A β-sheet surface poses a mixed chemical problem for a helical binder. Its exposed backbone groups need hydrogen-bond partners, its nonpolar side chains need cover, and its charges need compensation once water is displaced. The site studied here, on the S-Ena type endospore appendage of Aneurinibacillus aneurinilyticus, presented all of these demands to an 80-residue minibinder. Every structure and outcome described below was computed, and none was measured.

Target sequence: MGCKDGMGFTCCPEKEFVQDKLCCDIRLTTTTATTVYILDSSIACAGLFASGMIKNCNTAVTDTLTVTFLRGTTTIRTITIPAGGCAAFTVSGFDTINVVAAAATPEAPAVGEICITPRYRIG

Starting binder: SHEYLRRLREGRAINANMAYEIVARDFPDRSAEVRSLRRQVAAIFRRAEAIGSINGQIPAADAPTFRAVMSRLREILEQQ

Backbone model:
Amino acid sequence: MGCKDGMGFTCCPEKEFVQDKLCCDIRLTTTTATTVYILDSSIACAGLFASGMIKNCNTAVTDTLTVTFLRGTTTIRTITIPAGGCAAFTVSGFDTINVVAAAATPEAPAVGEICITPRYRIG
Amino acid sequence: SHEYLRRLREGRAINANMAYEIVARDFPDRSAEVRSLRRQVAAIFRRAEAIGSINGQIPAADAPTFRAVMSRLREILEQQ
């Protein structure tokens, strides 16, 4: 029962959606921007809708994680998470999630966790 | 391993570890295009290891290439 058809439908007909829950640790050994989630195909017409959380498990106050949601090369949303913090999110229109740690070395890696439940069309 | 191939066919998110396994196992080096795709995935995997990646996370600079390579592998698979 597809159910929100009458309001604001603009792009794609209703198709089967896949809900794909993923929880993974984040471990960064450099301050290089790192992709922690990527969809292997382009999302042509339906916004990818996802909810989840990102936790910053670092302990030093200045050791933030900066999370960027992208579609192609376009930034959709940026969230900065302080050490010890957790940010819940609901974001649409992205295909990639990148993270930058304010401080990270192989000897003292930045650590966190991402859990995401995206919905995207297949076929 | 068949789960990885199914995820690729369905266009679902695949991390670099899965991609490396899929390419090595299911796309044998039989053409110049496949060889090029395999080399690109291998290079991404090595860079991910060099930054201490766990769970198949990759340098963000490699994300466009990773997406393009995996999309092309999906197209090749769908033509079979």

In the starting model, binder R7 and R12 formed salt bridges with target D20, and binder A13 lay against target Y37 and L39. The binder loop containing N55, Q57 and I58 hydrogen-bonded to the target backbone at D25 and T35. From the binder's fourth helix, F66 and R67 covered target I38, with R67 also pairing with target D95. Each candidate was made from, and compared with, the best design so far, called the template.

The first candidate, I58V, drew a prediction of much worse binding. In the template, this loop isoleucine packed against target T35 and shared a backbone hydrogen bond with it. Valine is only one carbon smaller, yet the candidate could not be placed on the target with confidence. The fit may have depended on isoleucine's exact shape, although no reliable contacts were available to show it.

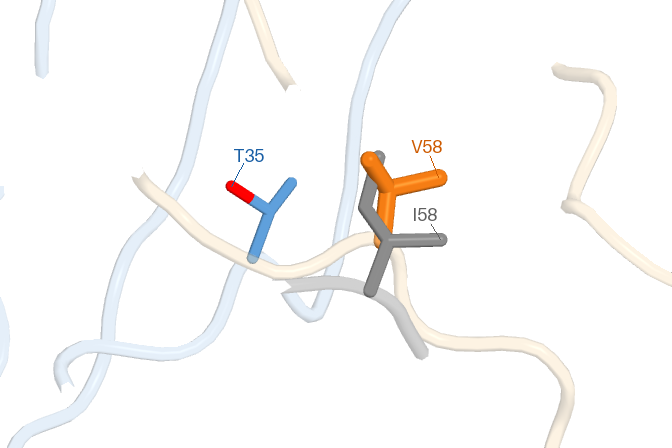
I58V beside target T35, with the variant laid onto the earlier design's pose; in the close-ups, the old side chain is gray, the new one orange and the target's residues blue. Only one of the repeated predictions is pictured each time, with dashes for its possible hydrogen bonds; some don't hold up in repeat predictions, and the text doesn't count them.

Predicted binding after S53T was much stronger. The serine, in the same loop, had no consistent contact, and threonine only grazed target R27 and T34. Elsewhere, binder I54 gained packing against target I26, and binder A63 against target T35. Because β-branching restricts the backbone, threonine may have settled the loop in a shape that served its neighbors. S53T entered the template.

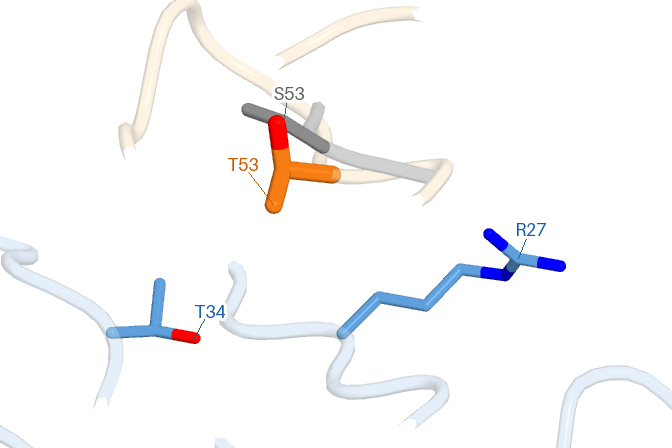
S53T with target R27 and T34.

With D29A, modelled binding worsened sharply. Neither side chain at this binder loop position made steady contact with the target, but the pose shifted. Despite new contacts elsewhere, binder R12 lost its salt bridge to target D20, and binder I54 left target I26. Direct contacts did not explain the result; the aspartate may have supported the binder's own fold.

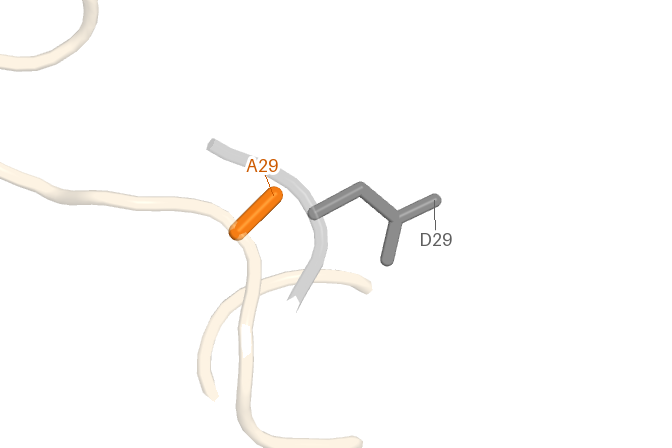
D29A, with no target residue close enough to be drawn.

The binder with G11Y was predicted to underperform the template by a wide margin. This loop glycine had sat just within reach of target L39, D40 and I43. Tyrosine found no steady partner, while binder R7 lost its salt bridge to target D20 and binder I54 again left target I26. The loop probably needed either the clearance or the backbone freedom that glycine provides.

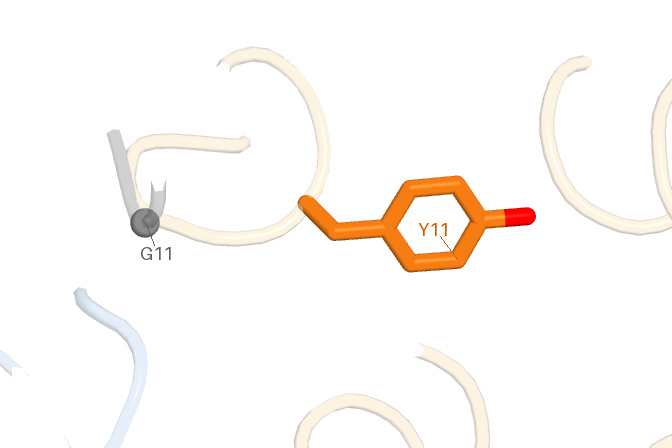
G11Y, with the old binder laid onto the new pose and no target residue close enough to be drawn.

Next came I14V/Q57M, and relative to the template, computed binding improved. At binder loop position 14, both residues barely reached target I38. At position 57, methionine gave up glutamine's hydrogen bond to the target D25 backbone, kept the packing on target V36 and added target I26. A flexible nonpolar chain plausibly suited that hydrophobic patch, but the changes were not tested separately. Both were carried forward.

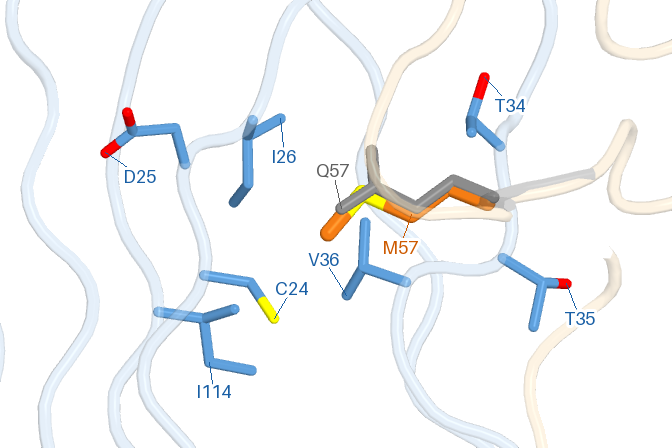
Q57M with target C24, D25, I26, T34, T35, V36 and I114.

For I58L/S71N, the computed call was much worse. Leucine preserved isoleucine's packing and backbone hydrogen bond with target T35. On the fourth helix, serine had lightly touched target D40, and asparagine extended that slight contact to target S41 and S42. These contacts offered no clear cause, and neither change could be blamed alone.

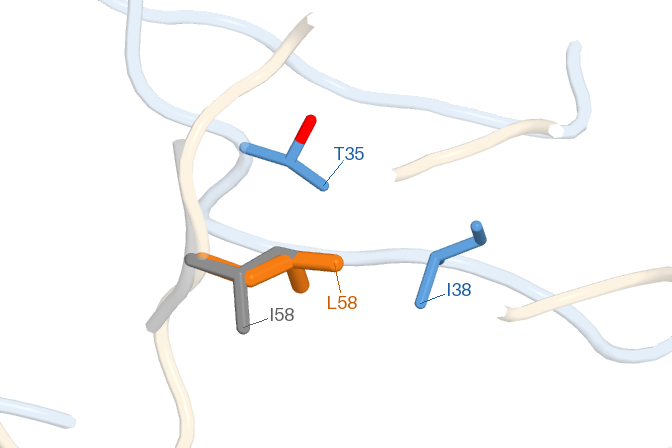
I58L with target T35 and I38.

Binding after A13V was predicted to be much weaker. Valine packed against target Y37 just as alanine had, so its extra carbons gained no new partner, and binder R67 lost its packing on target D40. Branching so close to the backbone may have been awkward in this loop, though the contacts gave little explanation for so large a decline.

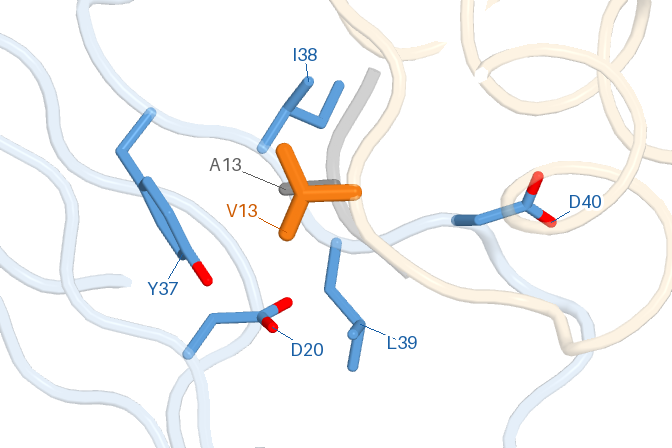
A13V with target D20, Y37, I38, L39 and D40.

With F66Y/R67F, predicted binding worsened greatly, and no dependable pose emerged. In the template, both binder residues packed on target I38. R67 also touched target D40 and S41, formed a salt bridge with D95, and hydrogen-bonded to T96 and the L39 backbone. Phenylalanine can supply none of that polar chemistry, which made it a likely cause, although the added hydroxyl at position 66 could also have contributed.

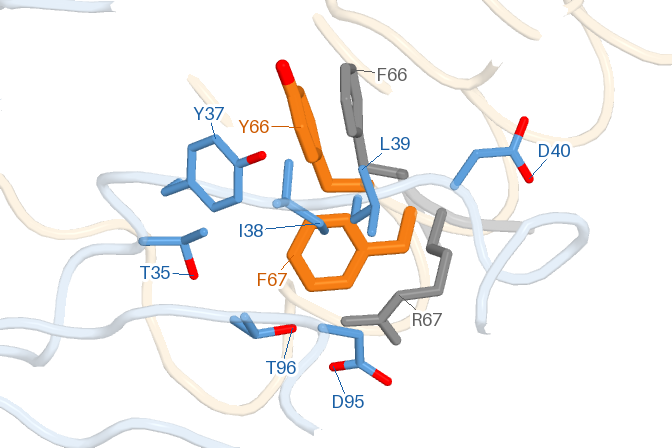
F66Y/R67F with target T35, Y37, I38, L39, D40, D95 and T96, the variant laid onto the earlier design's pose.

The binder with I58L/R67H fell far below the template in predicted binding. Leucine again kept the contacts with target T35. Histidine retained the hydrogen bonds to target T96 and the L39 backbone, but, being shorter and mostly neutral, it made no salt bridge with D95. This suggested a role for arginine's charge, with the caution that I58L had also appeared in an earlier losing candidate.

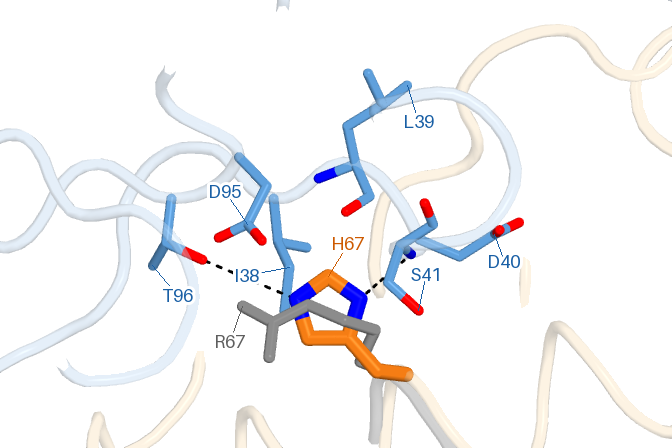
R67H with target I38, L39, D40, S41, D95 and T96.

With R12Q, computed binding deteriorated steeply relative to the template. The loop arginine had packed on target V18 and paired with target D20, whereas glutamine only brushed D20 and Y120. Binder L8 gained contact with target I43, but binder R7 lost its own salt bridge and binder A13 left target Y37. The charge pair at position 12 apparently helped hold this whole segment in place.

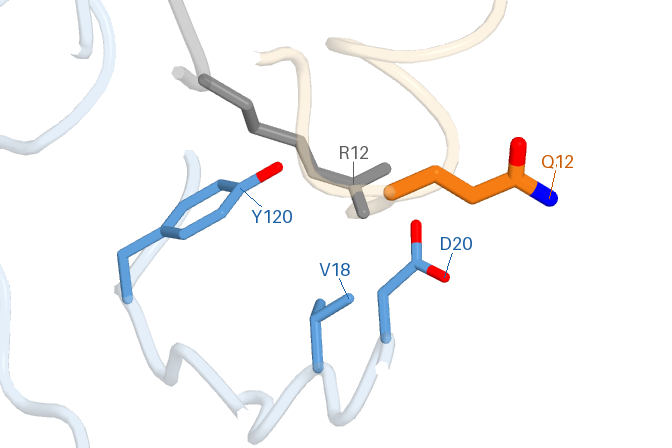
R12Q with target V18, D20 and Y120, the old binder laid onto the new pose.

For A13H, the predicted call was better. Histidine kept alanine's packing on target Y37, reached target L22 and hydrogen-bonded to the backbone of target I38. Nearby, binder G11 gained a backbone hydrogen bond with target D40. Unlike valine, imidazole offers both a flat packing face and polar nitrogens, which seemed to suit a spot where nonpolar side chains bordered exposed backbone. A13H joined the template.

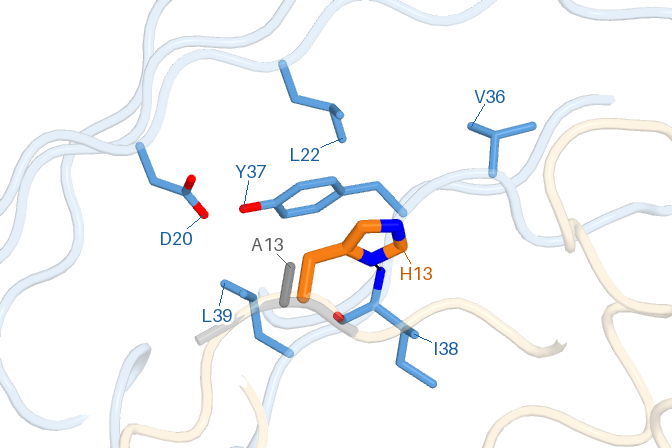
A13H with target D20, L22, V36, Y37, I38 and L39.

Modelled binding after R7K was weaker. Arginine had reached from the first helix to form a salt bridge with target D20, but lysine made no lasting contact. The charge was the same, so the difference probably lay in arginine's longer reach and its broad guanidinium group, which fits a carboxylate well.

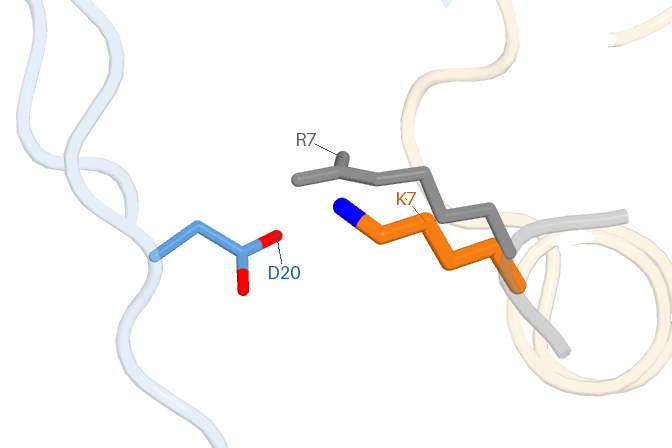
R7K with target D20.

With H13M, computed binding worsened considerably. Methionine packed on target L22 and Y37 and even added C24, while binder R74 gained a hydrogen bond to target S42. However, the hydrogen bond to the target I38 backbone disappeared. Together with the alanine and valine results, this implied that nonpolar packing at position 13 could not substitute for histidine's polar contact and ring shape.

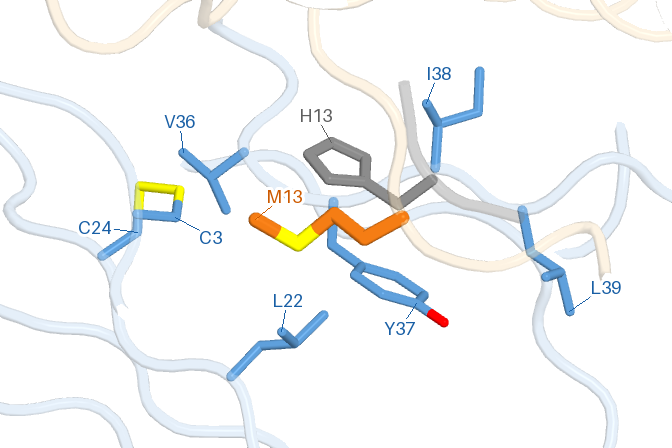
H13M with target C3, L22, C24, V36, Y37, I38 and L39.

The binder with G11D/F66L was predicted to underperform the template badly. Aspartate lost glycine's backbone hydrogen bond with target D40, and leucine lost phenylalanine's packing on target I38. Binder R7 and R12 both released target D20, and binder H13 lost its hydrogen bond. An acid near target D40 could have been repelled, and leucine may have been too short, but their effects could not be separated.

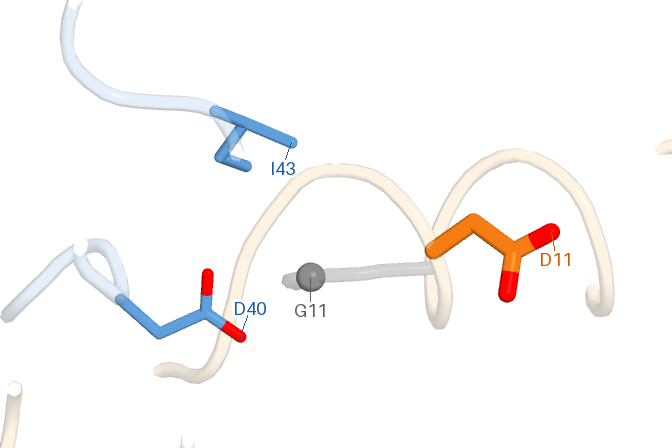
G11D with target D40 and I43.

For M57G, predicted binding deteriorated markedly against the template. Methionine had covered target I26 and V36, whereas glycine only skimmed target T34, T35 and V36. The pose shifted, bringing binder V14 onto target V36, Y37 and I38 but breaking the salt bridges to D20 and the backbone bond to D40. The side chain at position 57 thus appeared to help position the entire binder.

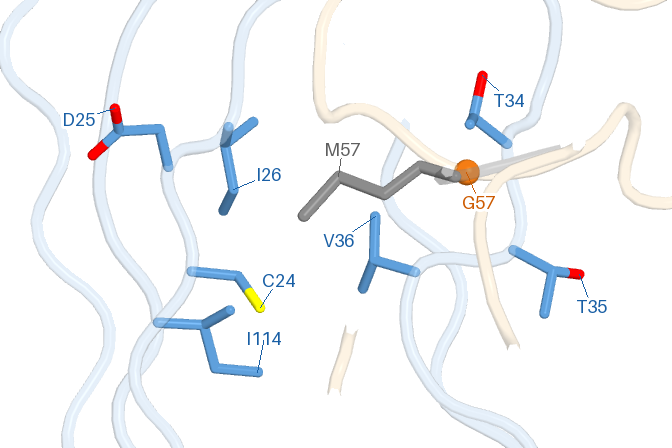
M57G with target C24, D25, I26, T34, T35, V36 and I114.

N55F received a computed call of much worse. The loop asparagine had packed on target C24 and hydrogen-bonded to the target D25 backbone, while phenylalanine held no steady contact. The pose moved, and although binder M70 reached target D40, binder G11, R12 and A63 lost contacts with target D40, Y120 and T35, respectively. A bulky ring was probably a poor replacement for a compact amide beside exposed backbone.

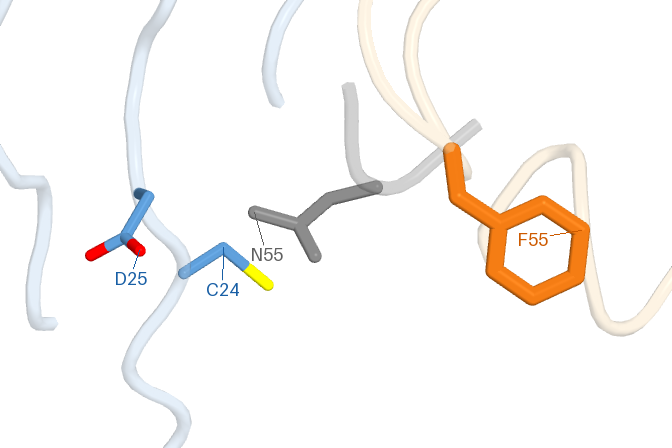
N55F with target C24 and D25.

Predicted binding after F66Y/S71Y was much weaker. Tyrosine at position 66 still packed on target I38. At position 71, serine had hydrogen-bonded to target D40 in this template, but tyrosine merely grazed D40, S41 and S42. Binder R7, H13 and A63 lost contacts with target D20, L22 and T35, respectively. Added bulk may have displaced the fourth helix, though either change could have been responsible.

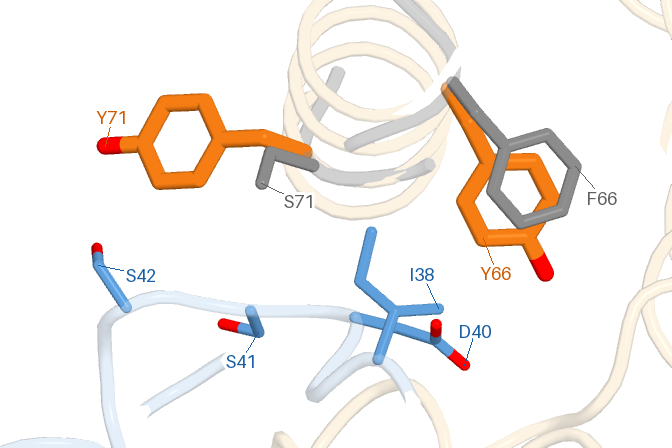
F66Y/S71Y with target I38, D40, S41 and S42.

The best design overall carried A13H/I14V/S53T/Q57M. It had a confidently modelled interface and was predicted to bind far better than the starting binder.

Final binder: SHEYLRRLREGRHVNANMAYEIVARDFPDRSAEVRSLRRQVAAIFRRAEAIGTINGMIPAADAPTFRAVMSRLREILEQQ

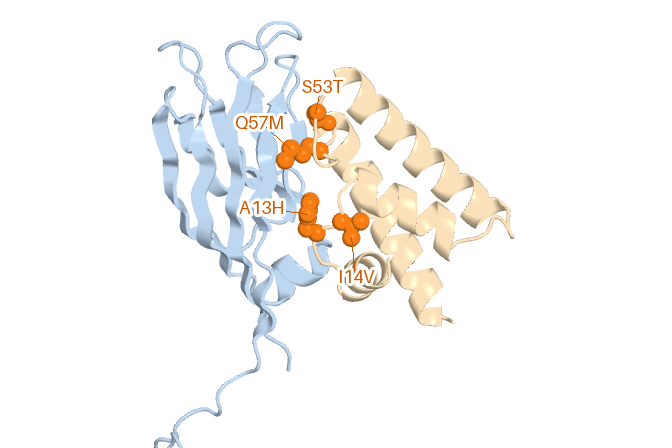
The whole final complex, with the target pale blue, the binder pale orange and the side chains that differ from the start as orange spheres.

On this target, the predictions favored meeting the acidic residues with arginine: binder R7 and R12 at target D20 and, on less direct evidence, binder R67 at target D95. They favored close backbone pairing, with glycine at binder position 11 beside target D40, histidine at 13 beside target Y37 and I38, and asparagine at 55 beside target D25. Nonpolar cover came from methionine at 57 over target I26 and V36, isoleucine at 58 against target T35, and phenylalanine at 66 on target I38, although position 66 was never changed alone. Threonine at 53 and aspartate at 29 appeared to help indirectly, perhaps by shaping the binder.

The predictions disfavored shortening or neutralizing the arginines, giving position 11 a side chain, trimming position 57 or 58, and replacing the polar groups at 13 and 55 with purely nonpolar ones. Both candidates that enlarged S71 also fared poorly, though each carried another change. Overall, the models favored hydrophobic side chains where they covered the target's nonpolar patches, and well-fitted polar groups where its backbone and acids lay exposed.